The starting design was a nanobody directed at a DNA-binding ferritin-like protein (Dps family) from Actinomycetes, and it sat against a mostly helical face of that target.

Target sequence: MNNLLNRLVGDKKAWKRMEARAAELPADYRTVYSEMKSYMWRFTAGDGMDIVAILRDVLDLFETEAAAGRPVVEVTGTDLAAFCDAWLPEQHDAYRDKLRANLNEVAQKLS

Starting nanobody: QVQLVESGGGLVQPGGSLRLSCAASGFTNYILLMGWYRQAPGKQRELVARFLLPKLPYYADSVKGRFTISGDNAKNTVYLQMNSLKPEDTAVYYCNALTRDSSDGDGLEEYWGQGTQVTVSS

Numbering is sequential along each chain and follows no antibody scheme. All structures and outcomes here were computed, and none was checked by experiment.

The binder's CDR3 lay along a target helix. Its Arg100 formed salt bridges with the target's Asp57 and Asp60, while its Leu98 and Leu108 rested on Thr64 and on Asp60 and Leu61, respectively. From CDR1, Tyr30 hydrogen-bonded to the target's Asp57 and Leu32 touched Trp87. In CDR2, Leu52, Lys55 and Leu56 covered the target's hydrophobic patch of Phe83, Ala86 and Trp87, Arg50 paired with its Glu65, and Tyr58 lay on its Glu74 and Gly77. Framework Tyr37 hydrogen-bonded to the target's Arg70.

With L52W, the first step, the binder likely ranked below the starting design. The binder's Leu52 had rested against the target's Trp87, but with tryptophan there the complex had no reliable pose. The much larger ring may have been hard to accommodate.

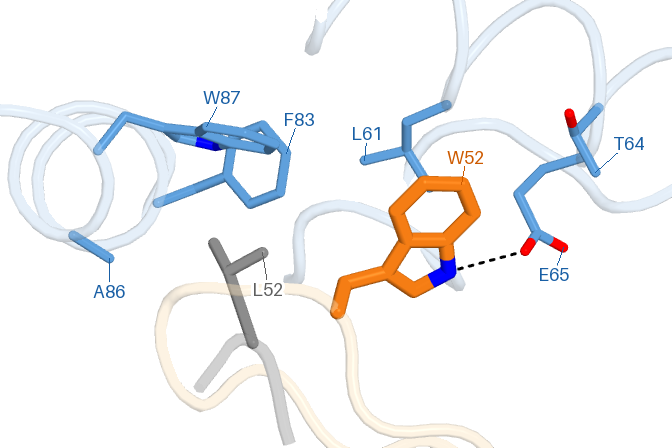
L52W near the target's Phe83, Ala86 and Trp87, with the old side chain in gray, the new one in orange and target residues in blue. These views use one predicted model apiece and draw its polar contacts as dashes; the text counts only contacts that most of the models share.

The next step tried L52S, and the predicted verdict was a large loss. Serine is small and polar, a poor substitute for leucine against the target's Trp87, and again no dependable pose emerged. Together, these replacements suggested that the site needed a hydrophobic side chain of moderate size.

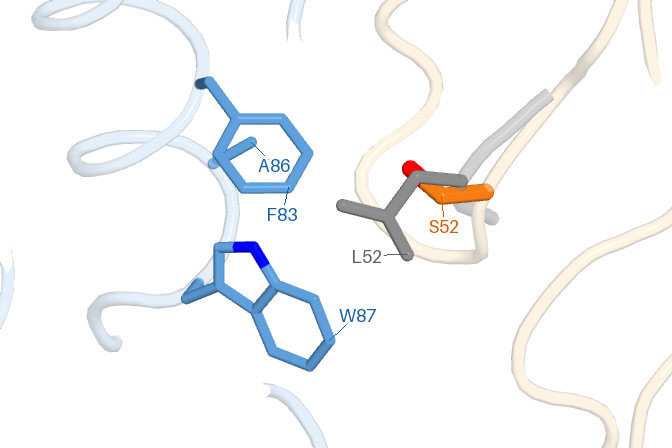
L52S laid onto the earlier design's pose, beside the target's Phe83, Ala86 and Trp87.

Once R100Y was in the sequence, predicted affinity was far lower. The binder's Arg100 had bridged the target's Asp57 and Asp60, despite the like charge of the target's Arg56 nearby. Tyrosine can donate a hydrogen bond but has no positive charge, and the variant could not be placed with confidence.

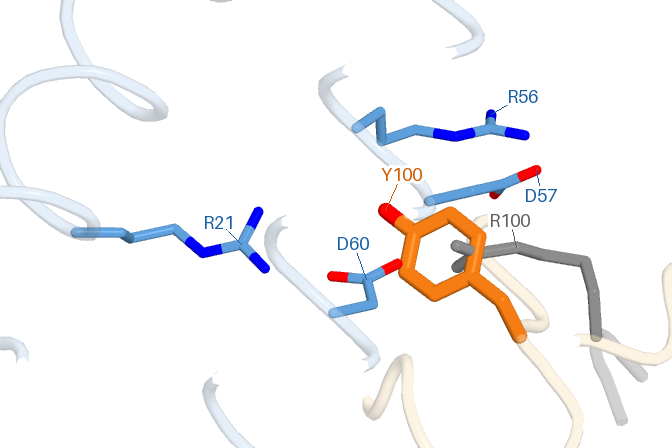
R100Y laid onto the earlier design's pose, near the target's Arg56, Asp57 and Asp60.

With R100M, the binder likely ranked far below the starting design. Methionine is long and flexible like arginine, yet this pose was also uncertain. Reach alone apparently could not replace the charged tip that had engaged the target's aspartates.

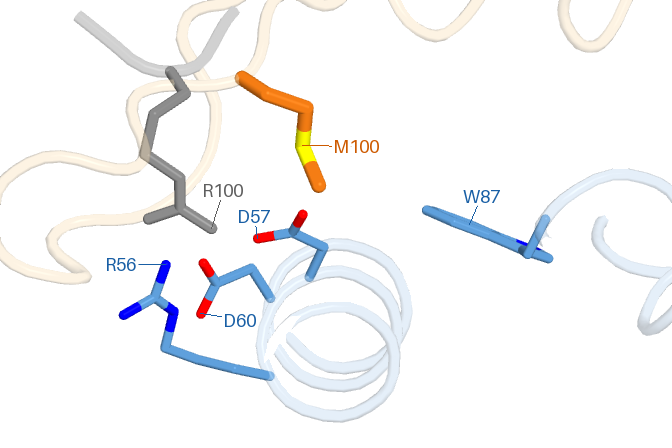
R100M with the target's Arg56, Asp57, Asp60 and Trp87.

For Y30T, the predicted verdict was a loss. The binder's Tyr30 had both leaned on the target's Asp57 and hydrogen-bonded to it. Threonine keeps a hydroxyl but holds it much closer to the backbone, probably too far from the aspartate, although no trustworthy pose was available to show this.

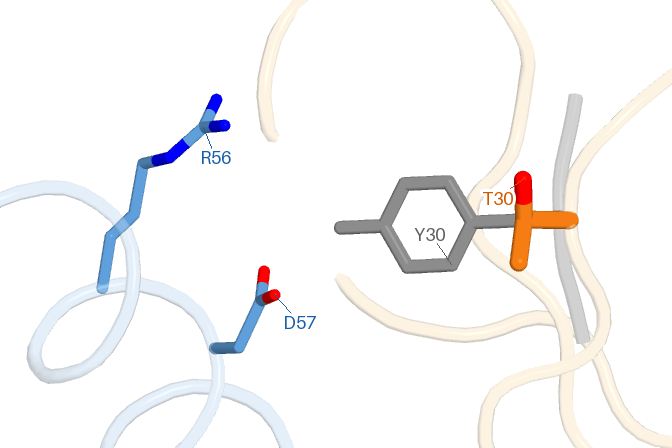
Y30T beside the target's Arg56 and Asp57.

Once P54F was introduced, predicted affinity was higher, making this the best design so far. Neither proline nor phenylalanine at this CDR2 position made steady contact with the target. Elsewhere, the binder's Leu53 settled onto the target's Ala86 and Trp87, and its Tyr37 onto Arg70, while its Leu56 left Ala86. Proline restricts the backbone, so removing it may have let the loop fit the hydrophobic patch better.

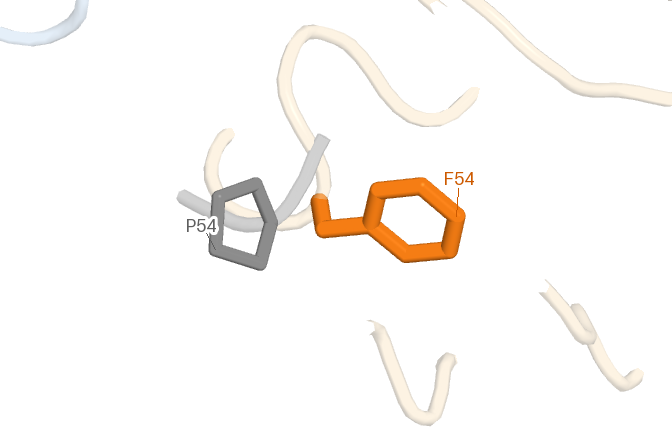
P54F, with no target residue close enough to be drawn.

With K55R added, the binder likely ranked alongside the best design so far, so lysine stayed. In that design, the binder's Lys55 lay against the target's Ala86 and hydrogen-bonded to its backbone. Arginine did the same and also reached the backbone of the target's Leu88, while the binder's Leu56 took over from Leu53 on Ala86. Either long, basic side chain seemed adequate.

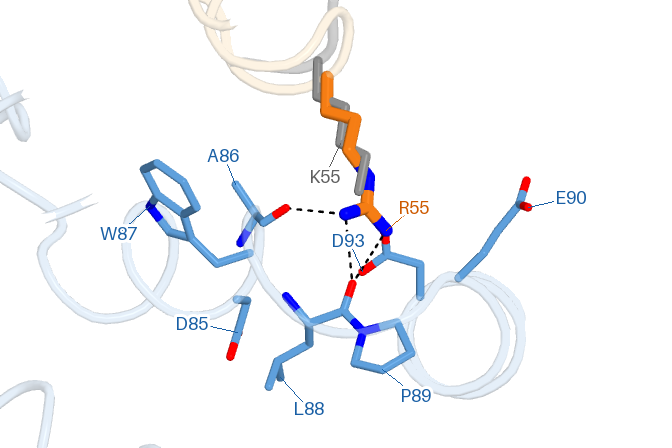
K55R near the target's Asp85, Ala86, Trp87 and Leu88.

L33V received a neutral predicted verdict and was not kept. The binder's Leu33, in CDR1, had only grazed the target's Leu61 and Glu65, and the shorter valine grazed Leu61 alone. There was probably little contact to lose.

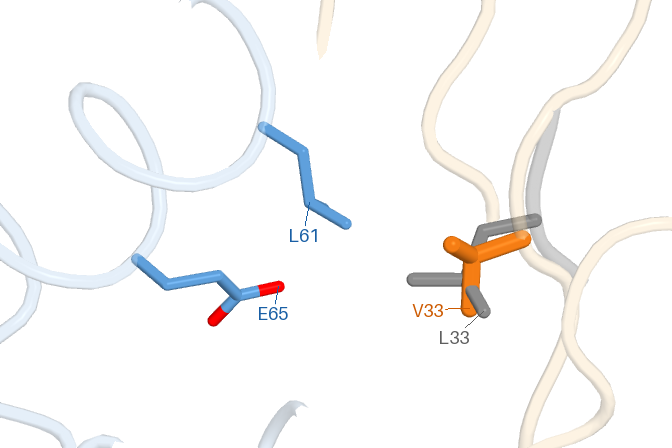
L33V with the target's Leu61 and Glu65.

Once D104T was in place, predicted affinity was essentially unchanged, and this replacement was also set aside. The binder's Asp104, in CDR3, had just brushed the target's Arg56, whereas threonine made no lasting contact. The binder's Leu56 also returned to the target's Ala86. Opposite charges that hardly meet may contribute little.

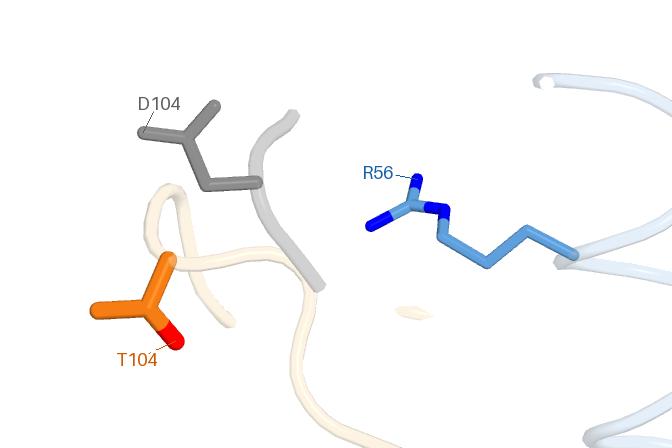
D104T near the target's Arg56.

With Y58S, the binder likely ranked level with the best design so far, which kept its tyrosine. Serine gave up the ring's contacts with the target's Glu74 and Gly77, and the binder's Tyr37 stopped resting on the target's Arg70. The ring evidently offered little net benefit, even though it sat in the interface.

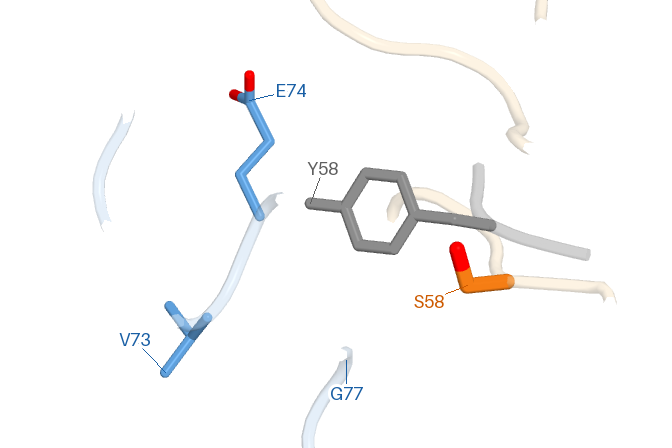
Y58S beside the target's Val73, Glu74 and Gly77.

The predicted verdict on L56Y was a loss. The binder's Leu56 had nestled against the target's Ala82 and Phe83. Tyrosine kept those contacts, added packing on the target's Thr76 and hydrogen-bonded to its backbone. The contacts therefore did not explain the result, though burying a larger, more polar side chain may have carried a cost.

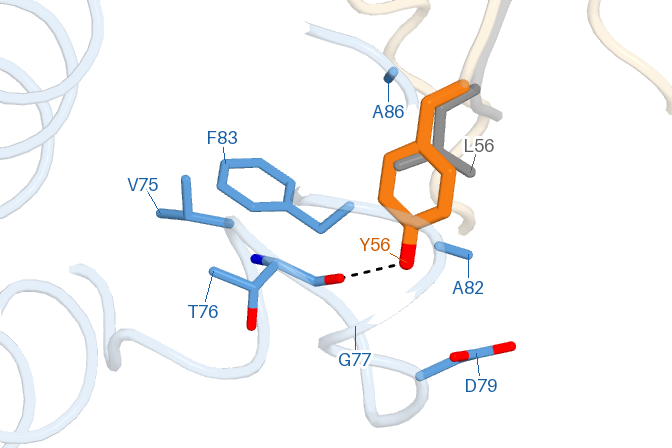
L56Y among the target's Thr76, Ala82, Phe83 and Ala86.

Once L52I was made, predicted affinity was lower. In the best design so far, the binder's Leu52 sat against the target's Phe83 and Trp87, whereas isoleucine only skimmed these and Leu61 and Val75. Other contacts shifted too: the binder's Tyr37, Leu56 and Tyr58 came off the target's Arg70, Ala82 and Gly77, while its Tyr30 and Leu56 gained packing on Asp57 and Ala86. Isoleucine matches leucine in size but branches nearer the backbone, so shape appeared to matter as well as bulk.

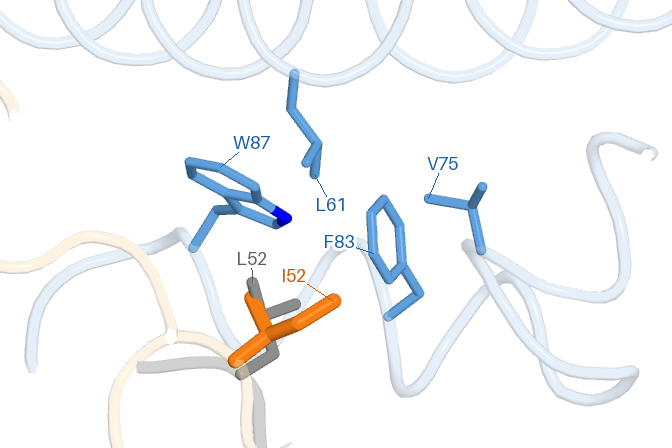
L52I with the target's Leu61, Val75, Phe83 and Trp87.

With L98I, the binder likely ranked above the best design so far, and the replacement was carried forward with P54F. The binder's Leu98 had rested on the target's Thr64, but isoleucine lay against Leu61 instead. Here the change in branching gave the side chain a fully hydrophobic partner in place of a partly polar one, which plausibly accounted for the gain.

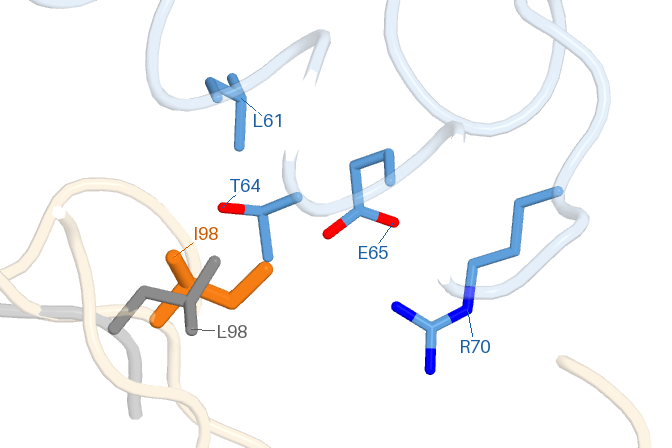
L98I near the target's Leu61, Thr64, Glu65 and Arg70.

K55R was then tried on the P54F+L98I design, and the predicted verdict was neutral. As before, arginine kept lysine's contacts with the target's Ala86 and added a hydrogen bond to the Leu88 backbone, while the binder's Leu53 slipped off Ala86. These changes may have offset each other, and lysine was retained.

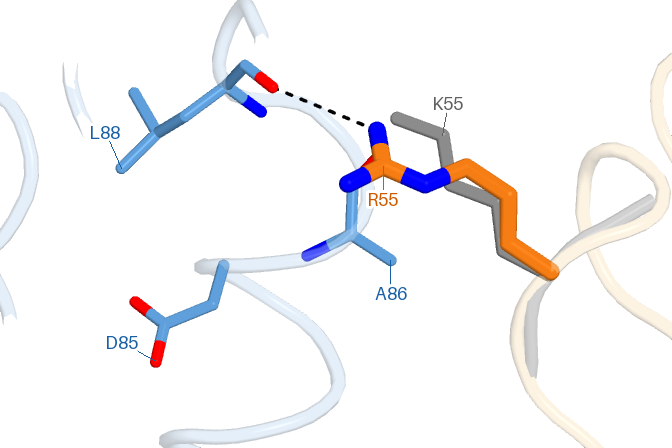
K55R beside the target's Asp85, Ala86 and Leu88.

Once Y58I was in the sequence, predicted affinity was higher, and it joined the best design so far. The binder's Tyr58 had spread over the target's Val73, Glu74 and Gly77, whereas isoleucine fitted against Thr76 and Gly77. The target's Glu74 gained a hydrogen bond from the binder's Tyr37, and another to its backbone from the binder's Arg50. Removing the ring may have made room around Glu74, with isoleucine supplying the packing that serine had lacked.

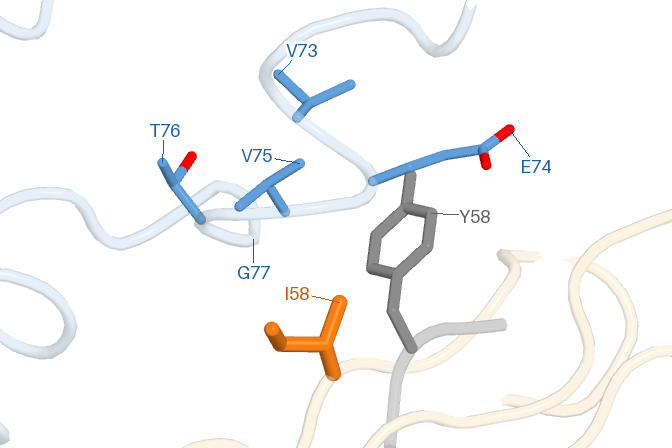
Y58I along the target's Val73, Glu74, Val75, Thr76 and Gly77.

With L108F, the binder likely ranked below the best design so far. Like the binder's Leu108, phenylalanine lay on the target's Asp60 and Leu61, but it also extended onto Asp57. The binder's Leu32 gained contact with the target's Leu61, and its Arg50 lost the hydrogen bond to the Glu74 backbone. The ring may have crowded the aspartates that paired with the binder's Arg100.

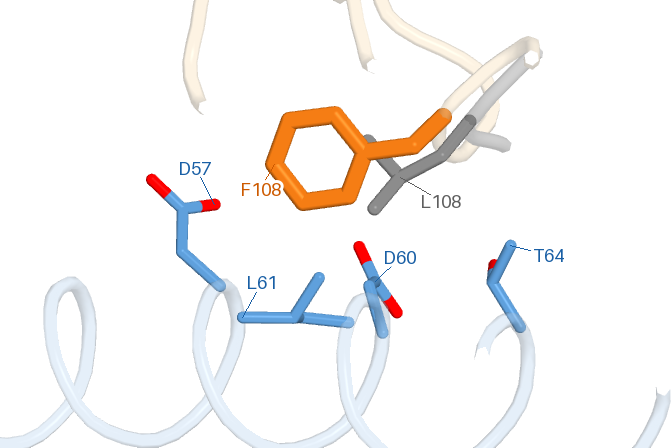
L108F with the target's Asp57, Asp60, Leu61 and Thr64.

For R100T, the predicted verdict was a large loss. Short and uncharged, threonine made no stable contact with the target, so the salt bridges to its Asp57 and Asp60 were gone. Any relief from repulsion by the target's Arg56 was apparently far too small to compensate.

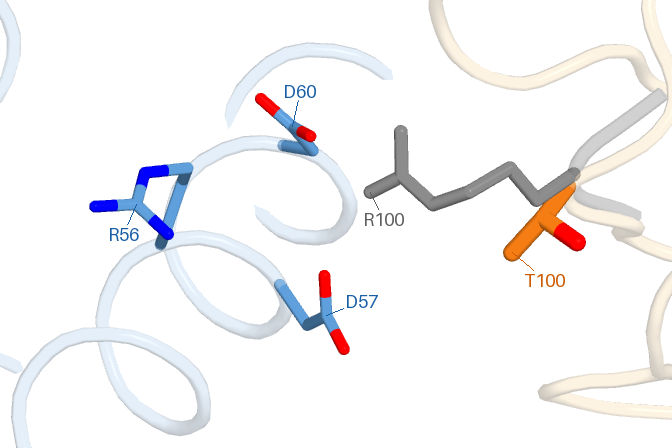
R100T near the target's Arg56, Asp57 and Asp60.

Once E110M was introduced, predicted affinity was lower. The binder's Glu110, in CDR3, had formed a salt bridge with the target's Arg70. Methionine made only glancing contact with the target's Thr64, Glu65, Ala68 and Arg70, and the binder's Arg50 again lost its bond to the Glu74 backbone. The glutamate may have mattered partly because it balanced the target's Arg70, which lay close to the binder's like-charged Arg50.

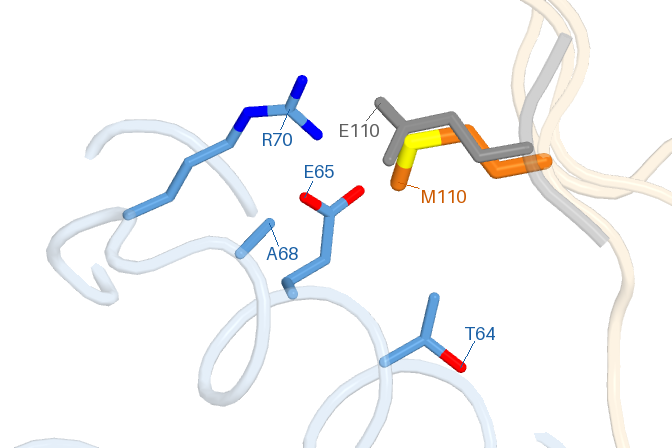
E110M beside the target's Thr64, Glu65, Ala68 and Arg70.

With R100H, the binder likely ranked far below the best design so far. Histidine managed a hydrogen bond to the target's Asp57 but replaced neither salt bridge, and the binder's Arg50 let go of the Glu74 backbone. Histidine is shorter than arginine and mostly uncharged at neutral pH, so this result, like the others at position 100, pointed to a need for positive charge.

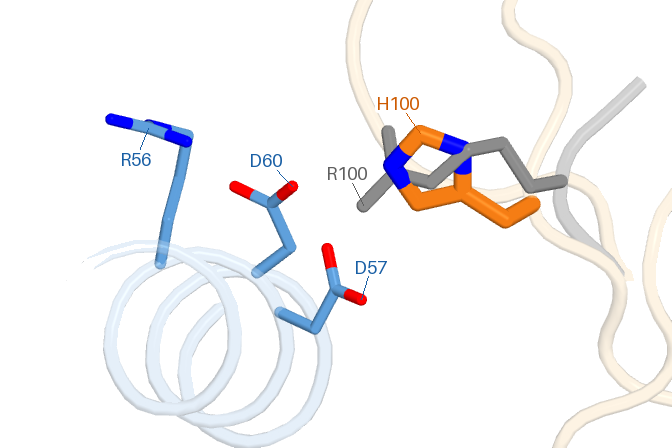
R100H with the target's Arg56, Asp57 and Asp60.

The best design overall carried P54F+Y58I+L98I. It was predicted to bind far better than the starting design, and its interface was modelled with confidence.

Final nanobody: QVQLVESGGGLVQPGGSLRLSCAASGFTNYILLMGWYRQAPGKQRELVARFLLFKLPIYADSVKGRFTISGDNAKNTVYLQMNSLKPEDTAVYYCNAITRDSSDGDGLEEYWGQGTQVTVSS

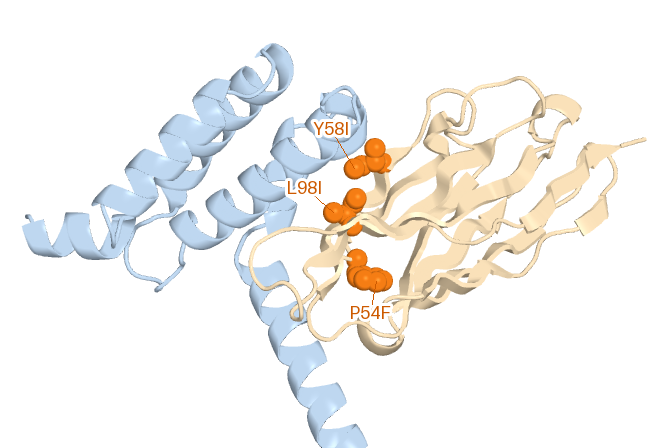
The whole final complex, with the target in pale blue, the binder in pale orange and the side chains that differ from the start as orange spheres.

Against this target, the predictions favored matching the exposed charges first. The target's Asp57 and Asp60 called for arginine at binder position 100, where every alternative tried brought a large predicted loss, with Tyr30 also reaching Asp57. The target's Arg70 favored glutamate at binder position 110. The binder's Arg50 and Tyr37 completed the polar network around the target's Glu65, Arg70 and Glu74, though neither was varied.

On the hydrophobic surfaces, the predictions favored aliphatic side chains of the proper shape. These were leucine at binder positions 52 and 56 for the patch around the target's Phe83, isoleucine at 98 and leucine at 108 for its Leu61, and isoleucine at 58 for its Thr76 and Gly77. Phenylalanine was preferred to proline at binder position 54, probably for its effect on the loop, while positions 33, 55 and 104 tolerated the replacements tried. The changes to avoid were removing the charge at 100 or 110, shortening Tyr30, shrinking or rebranching Leu52, and putting aromatic rings at 52, 56 or 108, even where they added contacts.